The target is a CBS domain-containing protein from Bacillota: MHSRFVTLNGDEEVGVALNTMNERRVNGAPVVDKDNNLIGIVVKHDLYKFLTERGRYPKYPLDRAMTYKVITATEDEDIVTVAKRLRRHDIMAVPVVDGLKVIGLVSLEDIVDYFINQNTNE

The starting nanobody (VHH), numbered sequentially along the chain: QVQLVESGGGLVQAGGSLRLSCGASGTLSYNVILGWYRQASGKQRELVASIIFSGYTKYADSVKGRFTISRDNAKNTVYLQMNSLKPEDTAVYYCKAESMLRDDENEYWGQGTQVTVSS

The predicted pose of the binder on its target:
């Protein structure tokens, strides 16, 4: 269950997105359109790298720097399956989607916490 | 199973225009990335342009401002409008469909259509 998470809009500026990610203390975020449909993903490292290239400025649209292909999960997936997906792709979190609607986020921290709680009875 | 068929290629003089079409047989879901790639003789296949269902697009730097990708979801068709063509745009152009979701690794390619730009 993932009631709080950060999403970014594809139309916002790269500099604004970096500020949001720094303020919210996240290293990556799904990018959505105005209807909350998933359109891509960004990681903070890639945004900084984007800005080091010649002719690129913080006012560039985020959609220029995002990646369209996104590893996702659905609500009904087994947590071990999601954990294996995170490890297979060497990523720290995945958006939870219903179709393309972003409804949450699952992180490695969330999965670790789940297994800690699962094993407290034994 | 999806089949992609390109059309609209041909010979054109530098400065001219062409419009490529790629029709899909079969069902494409809304989570599909549609794109155009090209391969010049002796070179690696490279992305030219891509589009997702929401209408966001990406372009190679070499074609920005000259090429426009669009899609007609009712006809299962993606288009590439190529303006101000240069001899360097000469290549076989391929249509690609792939899932936006990485854990669905299926991808589909068309057979290609030749574009030749004469100087």
């Amino acid at each position: 269950m993932h009631s709080r998470f950060v999403t970014l809009n594809g139309d916002e500026e790269v500099g604004v997105a970096l500020n949001t990610m720094n303020e919210r203390r996240v290293n990556g975020a799904p990018v959505v359109d105005k209807d909350n449909n998933l359109i891509g993903i960004v990681v903070k490292h890639d945004l900084y790298k984007f800005l080091t290239e010649r002719g690129r400025y913080p006012k560039y649209p985020l959609d220029r720097a995002m990646t369209y292909k996104v590893i996702t999960a659905t609500e009904d997936e087994d947590i071990v399956t999601v954990a294996k997906r995170l490890r297979r792709h060497d990523i720290m979190a995945v958006p939870v989607v219903d179709g393309l609607k972003v409804i949450g986020l699952v992180s490695l921290e969330d999965i670790v916490d789940y297994f800690i709680n699962q094993n407290t009875n034994e | 199973q999806v089949q992609l068929v390109e059309s609209g290629g041909g010979l054109v003089q530098a400065g001219g225009s062409l419009r490529l079409s790629c029709g899909a047989s079969g069902t494409l879901s809304y989570n599909v990335i549609l794109g155009w790639y090209r391969q010049a003789s002796g070179k690696q296949r490279e992305l030219v342009a891509s589009i997702i269902f929401s209408g966001y697009t990406k372009y190679a730097d070499s074609v920005k401002g000259r090429f426009t990708i669009s899609r007609d979801n009712a006809k299962n068709t993606v288009y590439l409008q190529m303006n101000s063509l240069k001899p360097e745009d000469t290549a076989v152009y391929y249509c690609k469909a792939e899932s936006m979701l990485r854990d669905d690794e299926n991808e589909y390619w068309g057979q290609g259509t030749q574009v030749t730009v004469s100087s």

Every structure and outcome here reflects a computed view of the interface, and none is a lab measurement.

The first candidate is E98Y, in CDR3. This binder is predicted to bind more weakly than the starting design, which remains the baseline. The binder's E98 forms a salt bridge with target K69, whereas the tyrosine version cannot be placed reliably on the target. Trading a negative charge for a bulky neutral ring next to a lysine is the likely cost.

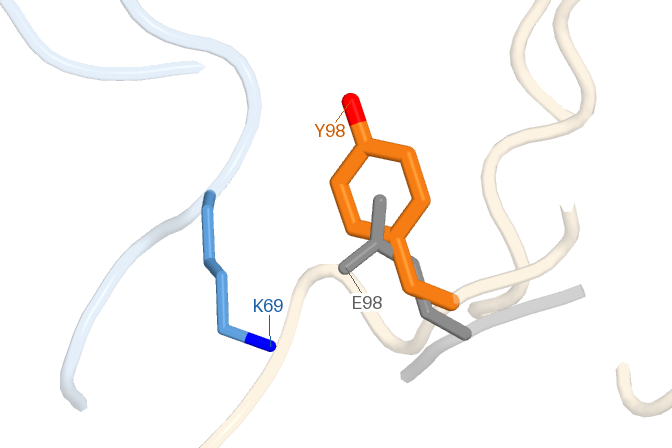
E98Y beside target K69, with the old side chain in gray, the new one in orange and target residues in blue. Throughout, dashed lines are the polar contacts of just the one model drawn; only those that persist from model to model count as bonds in the text.

Swap in R102K, also in CDR3, and the nanobody ends up a weaker binder in the prediction. Its R102 lies against target K69 and I71 and makes a backbone-to-backbone hydrogen bond with target V70. Lysine keeps the charge but yields no dependable complex, which suggests that positive charge alone does not satisfy this position.

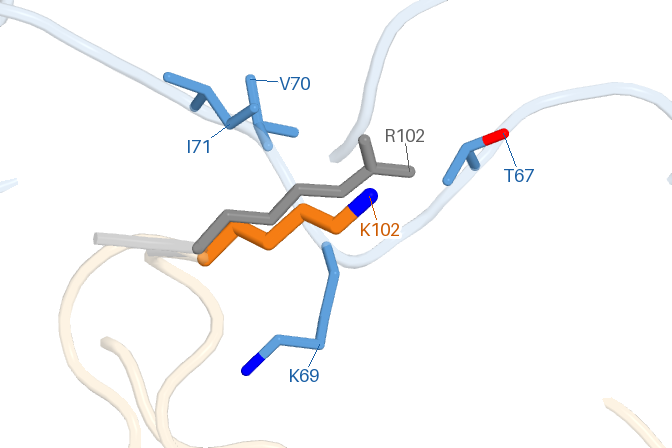
R102K with target T67, K69, V70 and I71.

Once Y56L is introduced in CDR2, the predicted interaction weakens. The tyrosine rests against target G10, I39, D63, M66 and Y68, hydrogen bonds to target D11 and makes a backbone hydrogen bond to target Y68. With leucine, the binding mode is uncertain. A smaller aliphatic side chain probably cannot span this patch, and it has no polar group to offer the aspartates.

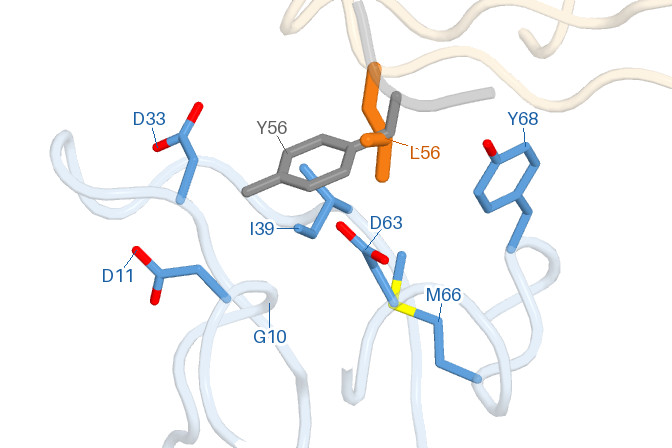
Y56L among target G10, D11, D33, I39, D63, M66 and Y68.

With Y30I in CDR1, K58R in CDR2 and R102L in CDR3 made together, predicted binding improves, and this candidate becomes the baseline. The binder's I30 touches target G99, where the tyrosine reached both G99 and L100. Its R58 still leans on target Y68 but lacks the lysine's hydrogen bonds to target M66 and Y68. Its L102 keeps the arginine's packing against target K69 and I71, along with the backbone bond to V70, so those contacts do not need a charge.

Other parts of the interface shift too. Binder S54 now meets target N37, binder Y56 hydrogen bonds to target D63, and framework D61 forms a salt bridge with target R64. Meanwhile, binder N31, I52 and Y56 lose touch with target L100, Y68 and G10, respectively. Since the three changes arrive together, none can be given the credit alone.

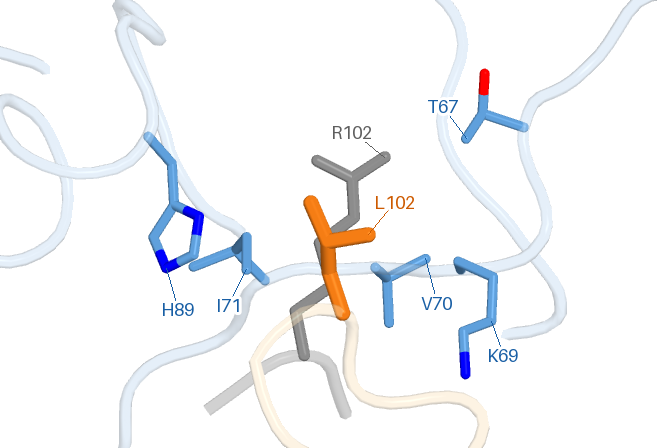
R102L with target T67, K69, V70, I71 and H89.

Next is M100Y, in CDR3. This binder is expected to bind far more weakly than the baseline. The binder's M100 packs against target I39 while its backbone pairs with that of target V70, and the tyrosine version finds no convincing fit. Methionine is slim and flexible, so a rigid ring may be too wide for the space and may disturb the backbone pairing as well.

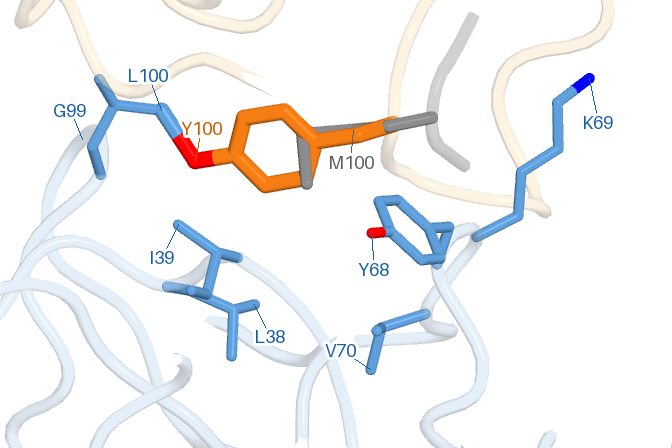
M100Y with target L38, I39, Y68, K69, V70, G99 and L100.

Swap in Y56W and the nanobody ends up a far stronger predicted binder, making this the new baseline. Just before the change, the CDR2 tyrosine contacts target I39 and D63 and hydrogen bonds to the latter. Tryptophan keeps all of that and also reaches target G10, D11 and D33. Its larger ring system probably covers the patch better, while the indole NH offers a donor suited to acidic surroundings. That reading also fits the loss seen with leucine.

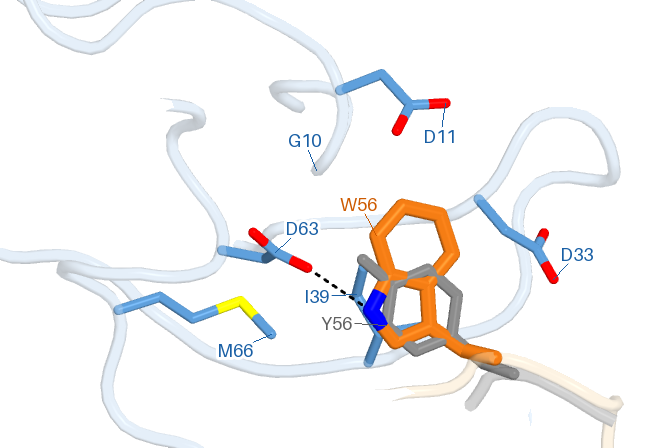
Y56W among target G10, D11, D33, I39, D63 and M66.

Once E98P is introduced in CDR3, the modelled interaction weakens sharply. The glutamate's salt bridge to target K69 is no longer possible, and no reliable complex emerges. Proline also restricts the backbone and removes its NH, so it may distort the loop on top of losing the charge.

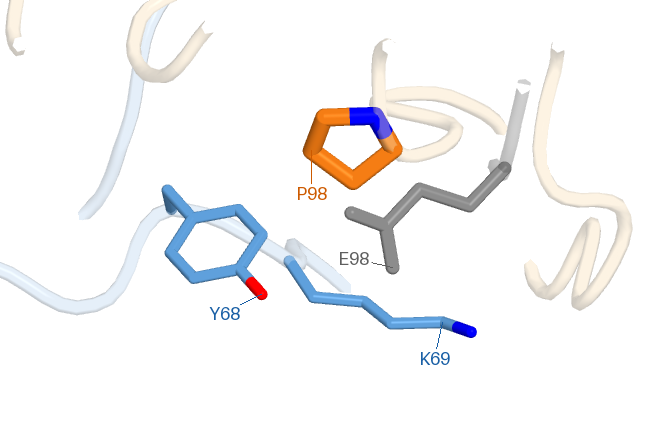
E98P beside target Y68 and K69.

As for L101F, in CDR3, predicted binding suffers. The leucine only grazes target K69, V70 and T72, while phenylalanine settles against T72. Over in CDR2, binder S54 gains a hydrogen bond to target D33, but binder F53 loses contact with target L100. The ring may buy its local packing by shifting the rest of the binder, so a closer contact at the changed residue need not help overall.

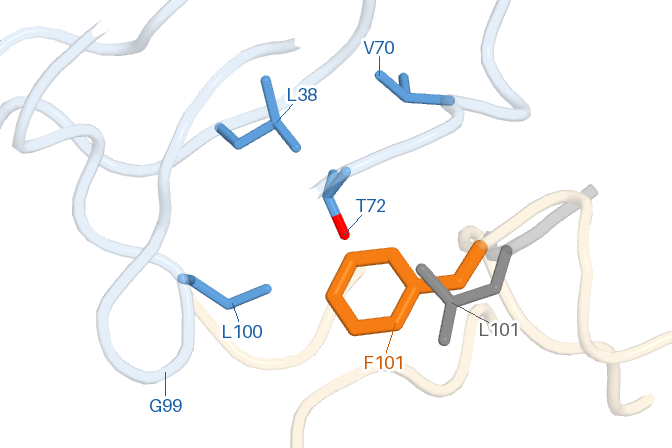
L101F with target L38, V70, T72, G99 and L100.

The next candidate carries W56I. It is predicted to bind far more weakly than the baseline. Tryptophan at this CDR2 position spreads over target G10, D11, D33, I39 and D63 and hydrogen bonds to D63, whereas isoleucine leaves the complex poorly defined. Together with the leucine result, this suggests that hydrophobicity is not enough and that the patch favors a broad ring bearing a hydrogen bond donor.

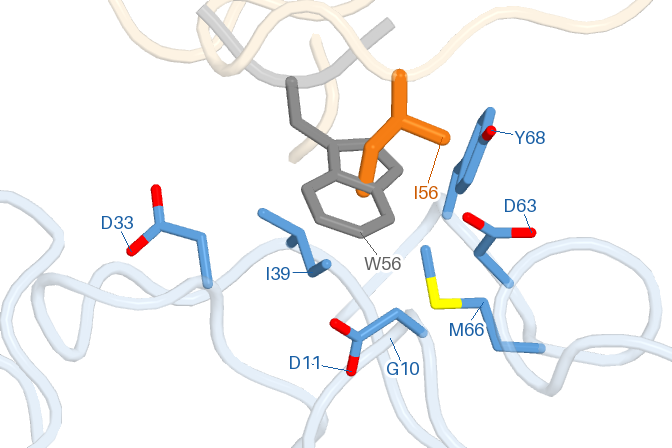
W56I among target G10, D11, D33, I39, D63, M66 and Y68.

Put S99K into CDR3 and the nanobody comes out a much weaker binder in the prediction. Its S99 makes a backbone hydrogen bond to target K69, and the lysine version has no trustworthy placement. A long, positive side chain could crowd this close approach, repel the target's lysine, or both.

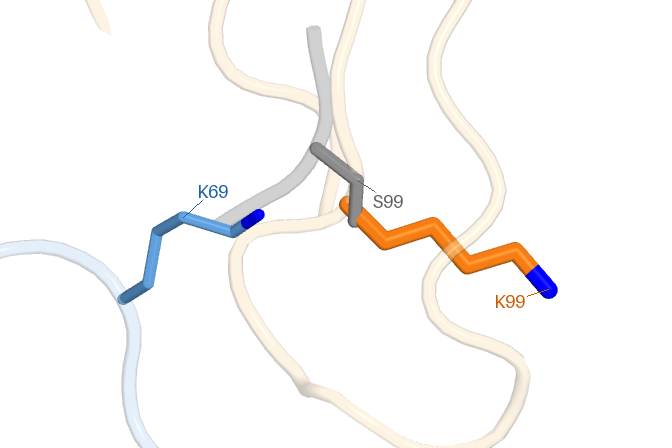
S99K beside target K69.

Once S99H is introduced at the same spot, the computed interaction weakens greatly. In place of the serine's backbone bond to target K69, there is again no settled arrangement to inspect. Histidine is mostly neutral at physiological pH, so bulk seems a better shared explanation for the two losses than charge repulsion.

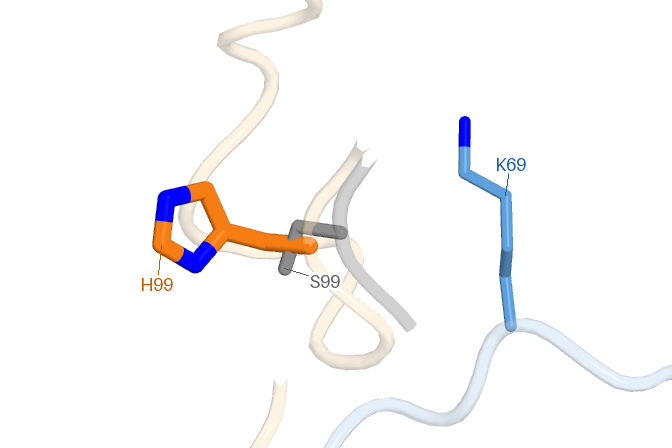
S99H beside target K69.

With E98T, predicted binding suffers badly. Threonine only brushes target K69, where the glutamate formed a salt bridge. The binder's L101 and D104, further along CDR3, gain backbone hydrogen bonds to that lysine, but these apparently do not compensate. Tyrosine, proline and threonine differ widely in shape, so the missing negative charge is the simplest common reason.

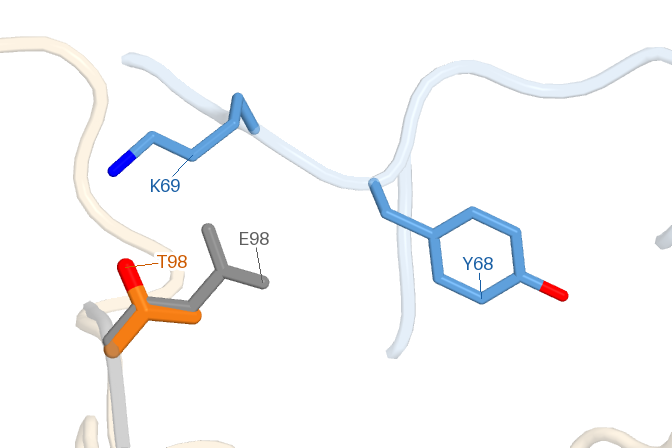
E98T beside target Y68 and K69.

Now take L101T, in CDR3. This binder is expected to bind far more weakly than the baseline. The leucine makes only glancing contact with target K69, V70 and T72, yet the threonine version cannot be placed with any certainty. Those contacts do not explain so large a loss. Since phenylalanine also does worse, leucine may help the loop hold its shape.

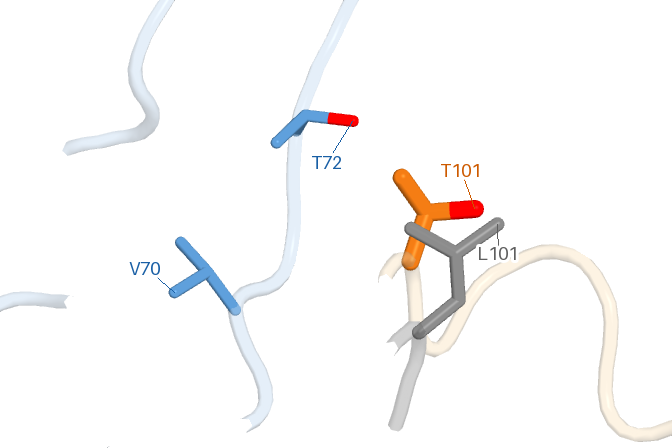
L101T with target V70 and T72.

Swap in I52M, in CDR2, and the nanobody ends up a stronger predicted binder, so the change joins the baseline. Both isoleucine and methionine lie against target I39, and the contacts alone do not account for the gain. An unbranched, more flexible side chain may simply fit that hydrophobic surface more comfortably.

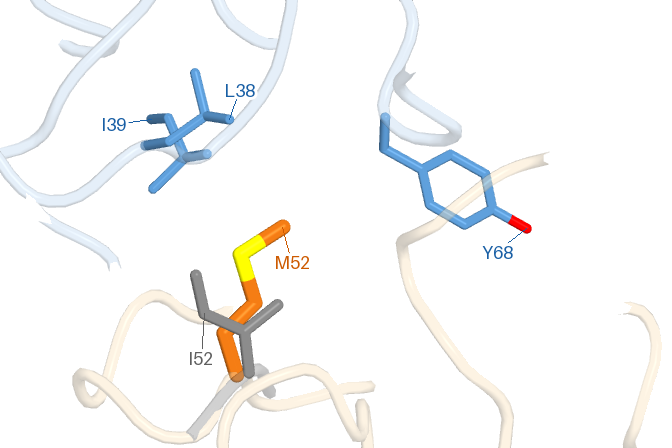
I52M with target L38, I39 and Y68.

Once I30F is introduced in CDR1, the predicted interaction weakens. In the current baseline, the binder's I30 touches both G99 and L100 of the target, while phenylalanine keeps only L100. The compact aliphatic side chain probably sits closer to this target loop than the ring can.

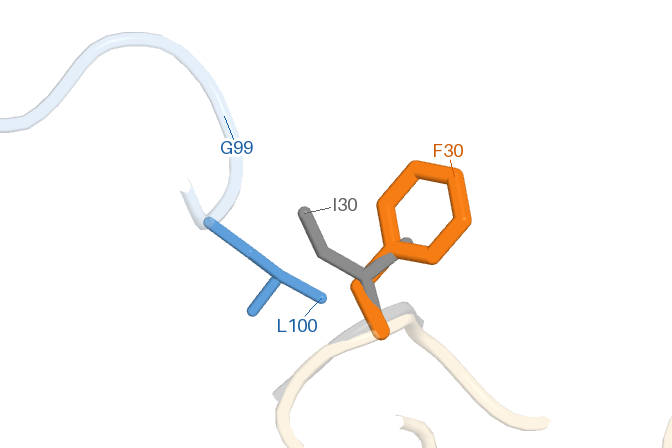
I30F beside target G99 and L100.

As for S54G, in CDR2, predicted binding is essentially unaffected, and the baseline keeps its serine. That serine rests on target N37, whereas glycine only skims target D33, N37 and L100. In CDR3, binder D103 gains contact with target I71 and loses a hydrogen bond to target H89. Either these shifts offset each other or the serine side chain contributes little.

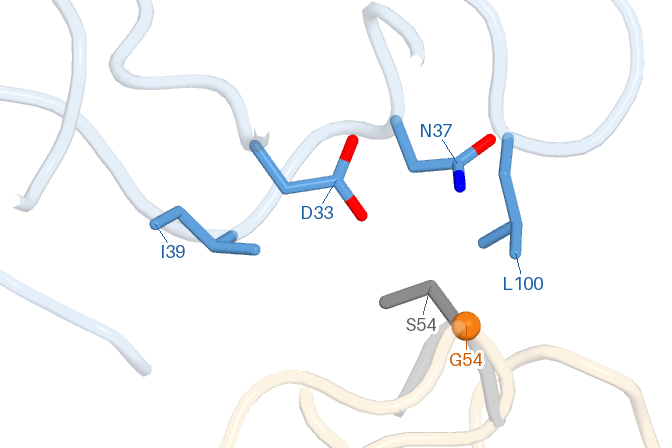
S54G with target D33, N37, I39 and L100.

Another CDR2 candidate is F53Y. It is predicted to bind about as strongly as the baseline, and the change is not carried forward. Either ring lies against target L100, and the added hydroxyl shows no new interaction, so the shared aromatic surface is probably what serves here.

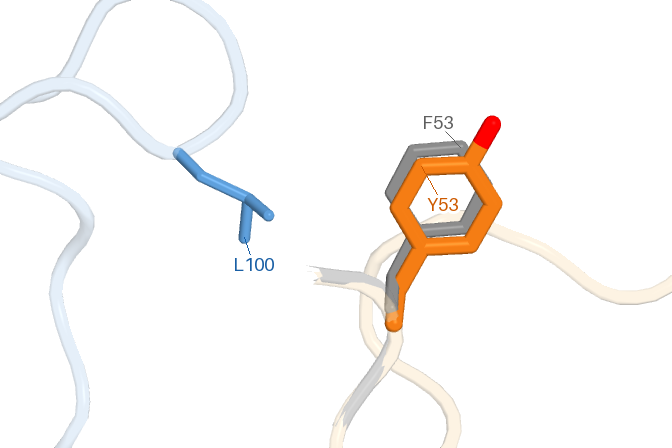
F53Y beside target L100.

The best design overall combines Y30I, I52M, Y56W, K58R and R102L. It is predicted to bind far more strongly than the starting nanobody, with a confidently modelled interface.

Its sequence is: QVQLVESGGGLVQAGGSLRLSCGASGTLSINVILGWYRQASGKQRELVASIMFSGWTRYADSVKGRFTISRDNAKNTVYLQMNSLKPEDTAVYYCKAESMLLDDENEYWGQGTQVTVSS

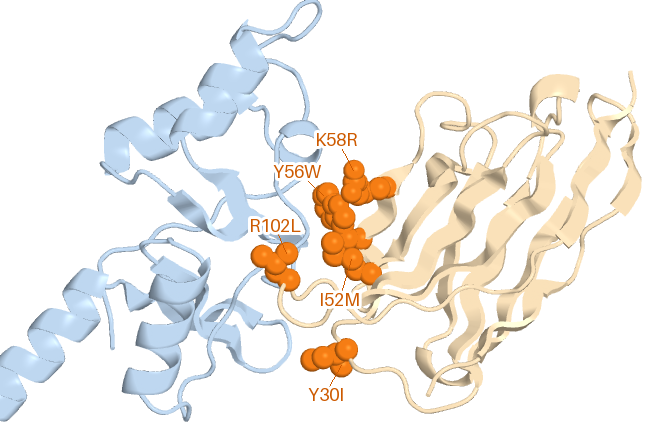
The whole final complex, with the target in pale blue, the binder in pale orange and the side chains that differ from the start as orange spheres.

Against this target, the predictions favor a large aromatic residue at binder position 56, covering target I39 and the nearby G10, D11, D33 and D63. Tryptophan does best, tyrosine comes behind it, and leucine and isoleucine both lose ground. Flexible hydrophobic side chains also suit the surface around target I39, with methionine preferred to isoleucine at binder position 52 and to tyrosine at 100.

They also favor a CDR3 that runs along the target strand from K69 to T72, held by backbone hydrogen bonds from binder S99, M100 and L102. That means keeping a small residue at binder position 99, leucine at 101 and glutamate at 98. Every replacement tried for that glutamate lowers predicted binding, although its salt bridge to target K69 is not among the contacts of the final model.

Around this core, binder I30 meets target G99 and L100, binder R58 lies on target Y68, and binder L102 packs against target K69 and I71, though these three changes show a gain only as a group. Binder D61 pairs with target R64 and binder D103 with target H89, but neither is tested directly. There is room for either phenylalanine or tyrosine at binder position 53, and for serine or glycine at 54. In the binder, the predictions argue against aliphatic residues at 56, losing the acid at 98, bulk at 99, lysine at 102, threonine at 101, and aromatic rings at 30, 100 or 101.